# A nanobody against a pyridoxamine 5'-phosphate oxidase family protein

Target, from Mycobacterium ostraviense (possibly one domain of the protein): MLSGSTALLAYNGHDGLPRVVPVGFYWTGDRIVVSTAPTSPKAHALSRRPQVALTIDTGSAPEEAKALLVRGLATLQTVDGVTDEYLAAARRSMDEPQLAEFEHNVRSTYKQMVRISIEPGAGRGFMTLAPAGYRCSSRT

Starting nanobody: QVQLVESGGGLVRTGGSLRLSCAASGSIISSNPVKWYRQAPGLQREWIATIPRFMMTVYASSVEGRFTGSRENEETVYLYLNNLEPEDTAVYYCEVRDRKTKTRYWGQGTQVTVSS

Predicted starting complex, target first:
Amino acid sequence: MLSGSTALLAYNGHDGLPRVVPVGFYWTGDRIVVSTAPTSPKAHALSRRPQVALTIDTGSAPEEAKALLVRGLATLQTVDGVTDEYLAAARRSMDEPQLAEFEHNVRSTYKQMVRISIEPGAGRGFMTLAPAGYRCSSRT
Amino acid sequence: QVQLVESGGGLVRTGGSLRLSCAASGSIISSNPVKWYRQAPGLQREWIATIPRFMMTVYASSVEGRFTGSRENEETVYLYLNNLEPEDTAVYYCEVRDRKTKTRYWGQGTQVTVSS
Repeated sequence: MLSGSTALLAYNGHDGLPRVVPVGFYWTGDRIVVSTAPTSPKAHALSRRPQVALTIDTGSAPEEAKALLVRGLATLQTVDGVTDEYLAAARRSMDEPQLAEFEHNVRSTYKQMVRISIEPGAGRGFMTLAPAGYRCSSRT
Repeated sequence: QVQLVESGGGLVRTGGSLRLSCAASGSIISSNPVKWYRQAPGLQREWIATIPRFMMTVYASSVEGRFTGSRENEETVYLYLNNLEPEDTAVYYCEVRDRKTKTRYWGQGTQVTVSS
């Protein structure tokens, strides 16, 4: 689950309304890191409204699907250059020497990044596996 | 067999815009980074962008600020070419390396021609 590289991130937009976007991430062992551009709308919104939820999907068929559910608070840090977590996430999708070329090029493209750190359990947060019990029906 | 298909090339005037696409059925595009290259006549193929899965797109300095990569669905990535210059005239290719099998796939290319 946490060795995966993509999640659905839910957050409150600048207008206070909900947003859900797919994001790349890296698990550090104790927090989830999302790296983004300084001009990203999610970085602006989270600086004001840091409450987040994430799902990290198993990628299985719907009947077998499990999701890691995470709630927490986002902490933002502007980083000069490229975050280590961005490169670590890239390593899971690229082989050498693709990765070496990519690292060179991303450092040329981005002079700053915003590190969005999410500690599961911060505030009233948690991290748990959702059972394979969700349905496509409207019976509630 | 995986087959990548580029489309969206054409003839435009300087300052014009095009949208290129790279498509394949199955999971090859949704599961891997997609790279864009271009090759002008008589020149070597030049890397111009890498579109990772749900991470920021990375660009060559020659196109940064003018080209934008995006993933808009599971089977297709796009490269938006803006403020085109005659020097952007080339055949544009997408490439995917399947990280599981280590097989490299290329498309057939799509021609972009920018007139003065």

The site combines strand residues of the target (T6, P22 to G24, S35, T36 and M113) with helical residues between Y86 and T109 and the loop residues A37, M94, D95 and Y110. The nanobody meets it through all three CDRs and framework residue W47. Numbering is sequential along each chain and follows no antibody scheme.

All structures and binding effects here come from computation, with no measurement behind them. Each design makes its swaps on the template, the best nanobody up to that point, and is compared with it.

## CDR2 and the neighboring CDR1

The first design pairs F54H in CDR2 with R104Q in CDR3 and is computed to be favorable. Like the phenylalanine, H54 rests against target T6, P22 and V23 and forms a backbone-to-backbone hydrogen bond with G24. A smaller, more polar ring may suit a patch that includes a threonine and exposed backbone. Nanobody residue 104 has no lasting contact in either form, so the contacts do not reveal which swap helps. Both enter the template.

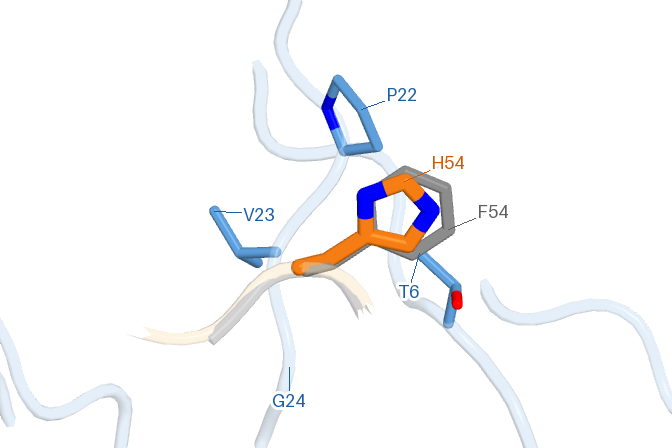
F54H beside T6, P22, V23 and G24, with the old side chain gray, the new one orange and target residues blue, as in every close-up. In every panel, a dashed line is a polar contact in that particular model; the text follows the consensus of the predictions, so the two can differ.

T50S with Y59V, both in CDR2, is computed to be strongly unfavorable. In the template, T50 leans on target F102 and the backbone of Y59 hydrogen-bonds to target T109. The variant cannot be placed reliably on the target, so its contacts are unknown. Losing a methyl group beside F102 could matter, as could losing the tyrosine ring.

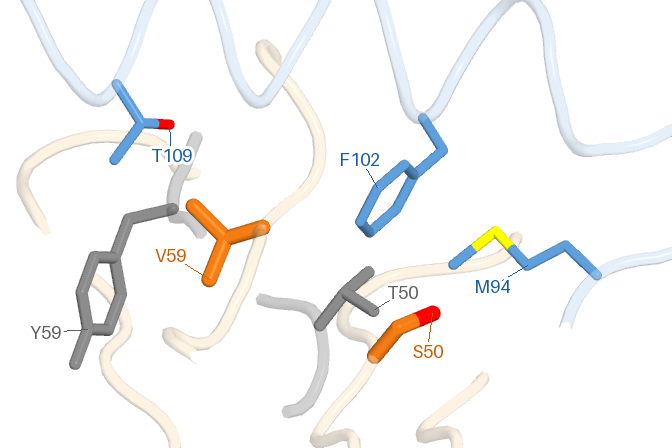
T50S and Y59V with target M94, F102 and T109.

For H54G with T57N, the computed effect is unfavorable. G54 keeps the backbone bond to target G24 but has no side chain to cover T6, P22 and V23. N57 preserves the backbone bond to target Y110, and nanobody M55 picks up target F102. The uncovered strand patch is the likeliest cost, though the asparagine may contribute.

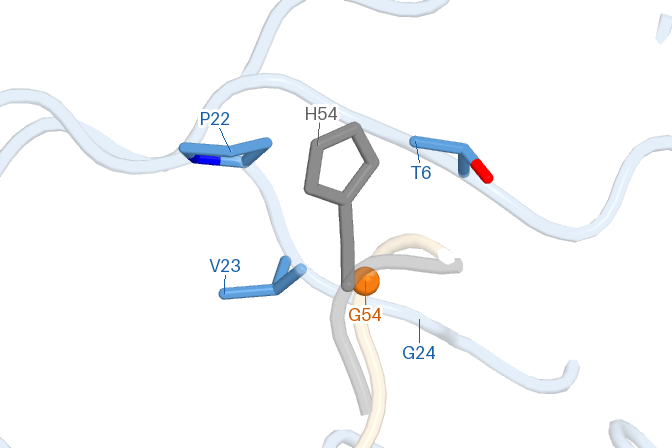
H54G against target T6, P22, V23 and G24.

Combining K35R in CDR1 with T57W is computed to be unfavorable. K35 forms a salt bridge with target E101, whereas R35 loses it and only grazes Q98. The charge is unchanged, which suggests that the bridge depends on the reach and shape of lysine. W57 retains the backbone bond to target Y110 and gains nothing visible from its large ring.

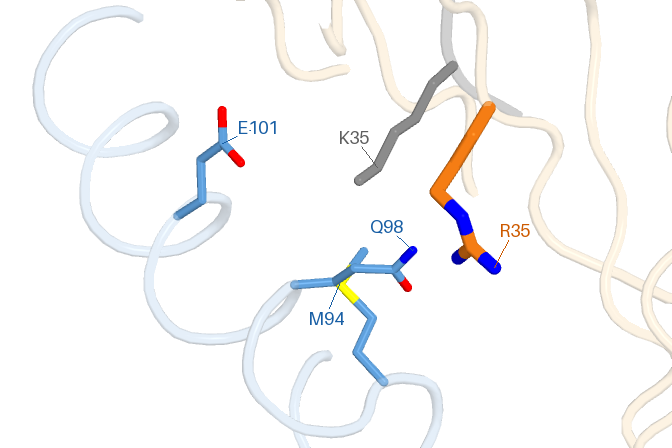
K35R near target M94, Q98 and E101.

H54W and M56Y together are computed to be highly unfavorable, and no dependable binding arrangement emerges. The template's M56 lies among target T36, A37, Y86, Y110 and M113, with its backbone hydrogen-bonded to Y86. A rigid tyrosine may not fit where a flexible methionine does, and tryptophan may be too large for the strand patch at position 54. Either could upset the loop.

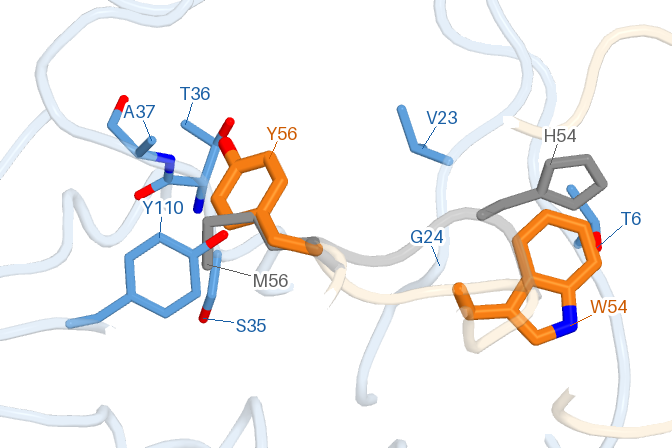
H54W and M56Y laid onto the earlier design's pose, with target T6, V23, G24, S35, T36, A37 and Y110.

## The helical face and the D95 loop

The next design, V58P in CDR2 with R97Y in CDR3, is computed to be strongly favorable. P58 meets the same target residues as valine: F102, N105 and V106. Proline restricts the backbone and may hold CDR2 in a shape that suits this helix. Y97 keeps the arginine's contact with target Q98 but gives up its contact and salt bridge with D95, which nanobody R99 takes over. The gain could come from either swap or both, and the template now carries them.

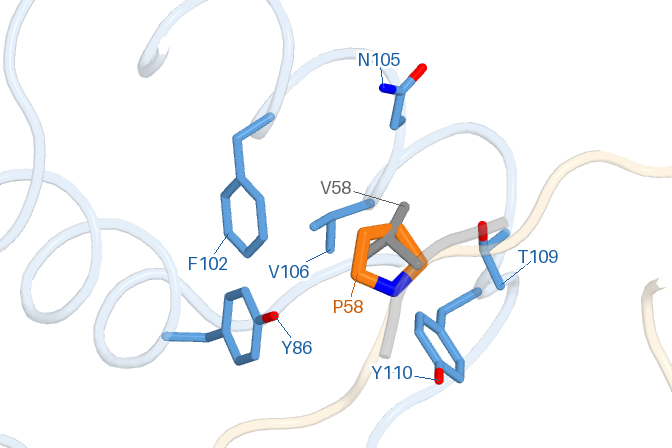
V58P among target Y86, F102, N105, V106, T109 and Y110.

P33W in CDR1 with P58M is computed to be very unfavorable. In the template, P33 touches target M94 and P58 sits against F102, N105 and V106; the variant's placement is too uncertain to read. Each swap replaces a compact, rigid residue with a larger one, so crowding and added flexibility are both plausible causes.

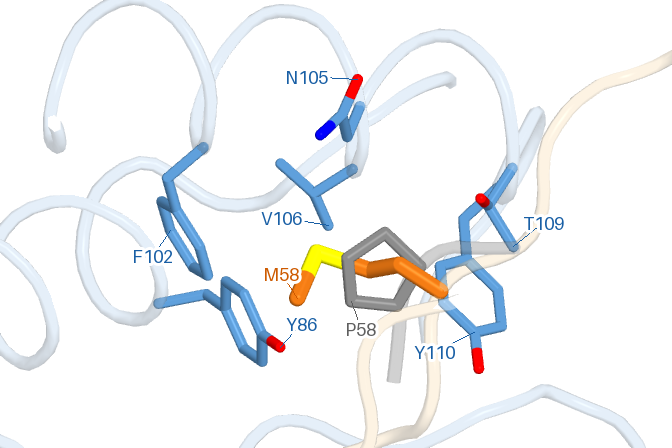
P58M with target Y86, F102, N105, V106, T109 and Y110.

M56P with R99T is computed to be about neutral, and the template stays. P56 trades target A37 for S35 while keeping T36, Y86, Y110, M113 and the backbone bond to Y86, though nanobody M55 loses target A89. R99 lies along target S93, M94 and D95, bonding to the backbone of R92 and S93 and pairing with the charge of D95. T99 merely touches D95, but nanobody K102 forms a salt bridge there, which may compensate.

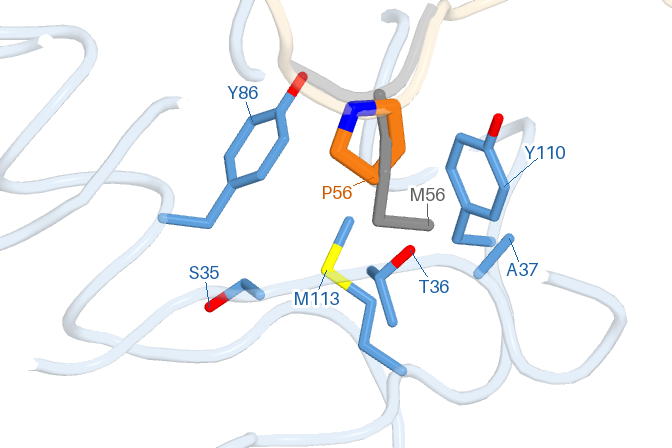
M56P among target S35, T36, A37, Y86, Y110 and M113.

Restoring valine with P58V, alongside R99K, is computed to be strongly unfavorable. V58 still reaches target F102, N105 and V106. K99 keeps the D95 salt bridge, the bond to the R92 backbone and contact with S93, but loses M94 and the bond to the S93 backbone. Since the previous design gives up more at position 99 without a net penalty, the missing proline is the stronger suspect, although it is not tested alone.

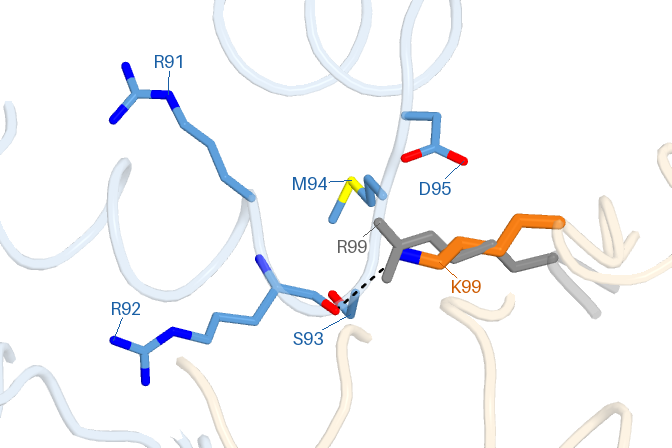
R99K beside target R91, R92, S93, M94 and D95.

R53K with Y97H leaves the computed binding essentially unchanged and is not kept. At the edge of the site, R53 brushes target T6, and K53 brushes S5 and T6. H97 rests on target Q98 as tyrosine does, and nanobody K102 again pairs with target D95. Either ring appears adequate at position 97.

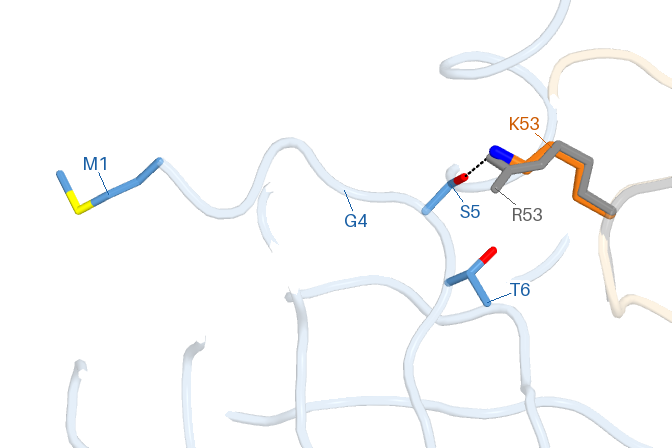
R53K near target M1, G4, S5 and T6.

The computed result of T50I with Y97D is very unfavorable. I50 still contacts target F102, while D97 makes only glancing contact with Q98, and nanobody K35 now touches that glutamine. Aspartate removes the ring and brings negative charge toward a surface bearing D95 and E101, a plausible source of repulsion. Isoleucine also adds bulk and removes a hydroxyl, so it may share the cost.

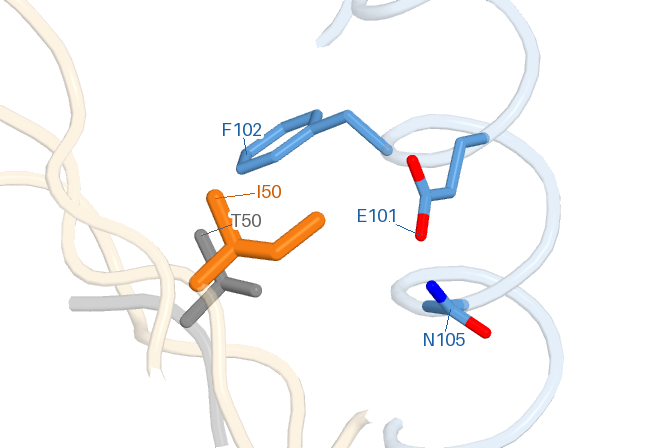
T50I beside target E101, F102 and N105.

## CDR2 side chains and the flanking loops

M55V with K102H, the latter in CDR3, is computed to be strongly unfavorable. V55 keeps the methionine's contacts with target Y86, A89 and A90 and adds F102, but neighboring H54 loses target P22 and V23. Branching next to the backbone may shift the loop off the strand patch. Nanobody residue 102 has no persistent contact before or after, although histidine is less able to offer the salt bridge that lysine makes in some designs.

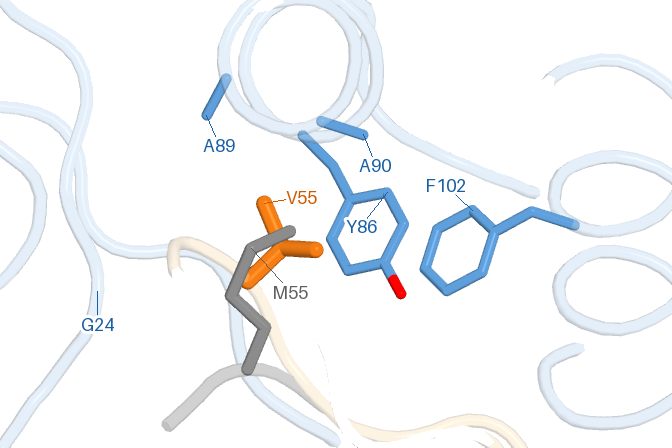
M55V with target G24, Y86, A89, A90 and F102.

M55L with M56L is computed to make little difference, so the methionines remain. L55 keeps target Y86, A89 and A90 and also reaches G24. L56 reproduces the contacts of M56, including the backbone bond to Y86. Leucine is close to methionine in size and branches farther from the backbone than valine, which may explain why it is tolerated.

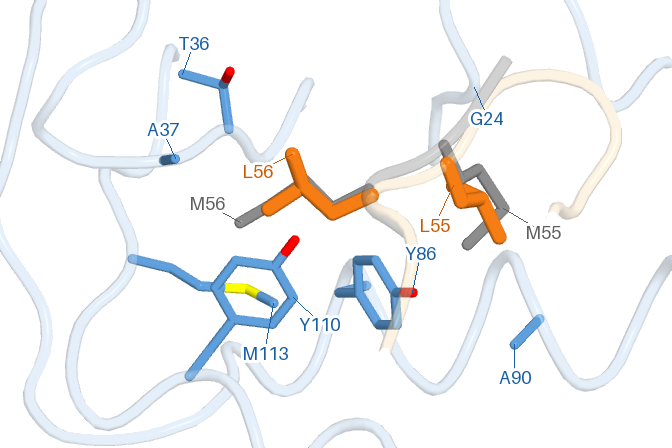
M56L and M55L among target G24, T36, A37, Y86, A90, Y110 and M113.

K35R returns with P58D, and the pair is computed to be highly unfavorable. The model settles on no trustworthy pose. The swaps affect the lysine that pairs with target E101 and the proline against F102, N105 and V106. Arginine lost that salt bridge earlier, and aspartate would put a charge on a largely nonpolar patch while freeing the backbone.

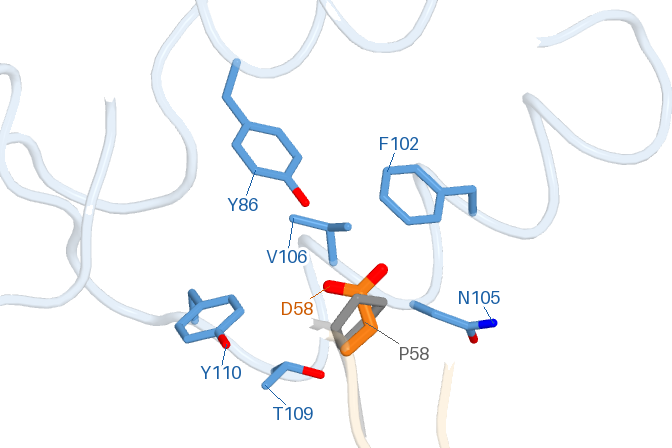
P58D laid onto the earlier design's pose, with target Y86, F102, N105, V106, T109 and Y110.

P33F with R99Q is computed to be roughly neutral and is not adopted. F33 extends the proline's contact with target M94 to S93 and F102. Q99 stays against S93 and M94 but loses the D95 salt bridge and the hydrogen bonds to the target backbone. Added nonpolar contact may offset the polar losses, or both swaps may be mild.

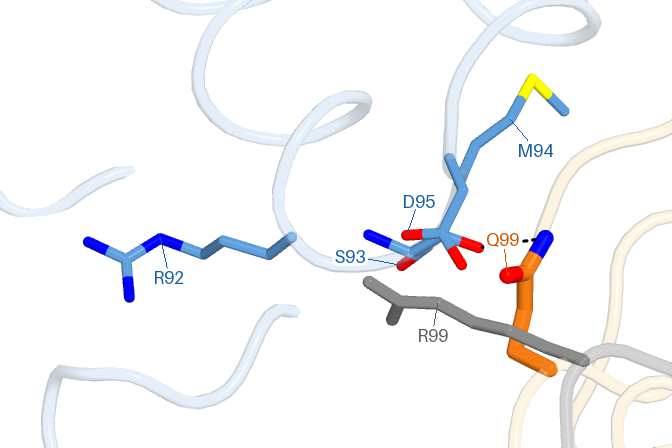
R99Q beside target R92, S93, M94 and D95.

## The resulting interface

The best design overall carries F54H, V58P, R97Y and R104Q. It is computed to be much more favorable than the starting nanobody, and its interface is predicted with confidence.

Final nanobody: QVQLVESGGGLVRTGGSLRLSCAASGSIISSNPVKWYRQAPGLQREWIATIPRHMMTPYASSVEGRFTGSRENEETVYLYLNNLEPEDTAVYYCEVYDRKTKTQYWGQGTQVTVSS

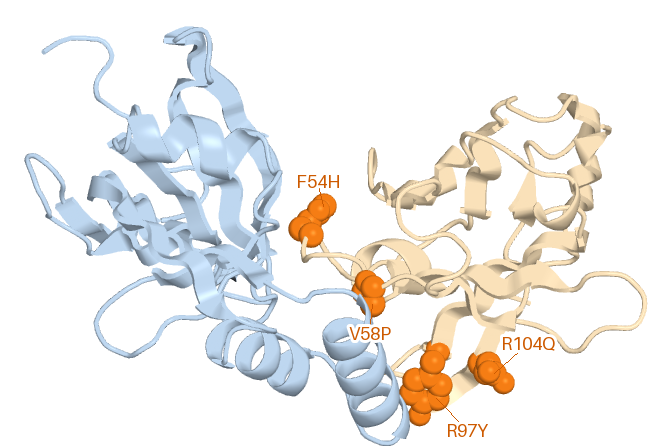
The whole final complex, with the target pale blue, the nanobody pale orange and side chains that differ from the start as orange spheres.

## What the predictions favor

Swaps are made in pairs throughout, so preferences at single positions are inferences. CDR2 carries most of the modelled interface. The predictions favor a modest ring such as histidine at 54 over target T6, P22 and V23, and methionine or leucine at 55 against Y86, A89 and A90. Position 56 accepts methionine, leucine or proline between the target's strands and Y86. Proline is preferred at 58, against target F102, N105 and V106, with threonine at 50 beside F102. T57 and Y59 are worth retaining, along with their backbone bonds to target Y110 and T109.

Outside CDR2, the predictions favor lysine at 35 for target E101 and tyrosine or histidine at 97 against Q98. Arginine at 99 engages the target from R92 to D95, but appears replaceable in some combinations.

The poorer predictions argue against glycine at 54, valine at 55, arginine at 35, and replacing T50 or P58. They also discourage tryptophan at 33 or 54, tyrosine at 56, and negative charge at 58 or 97.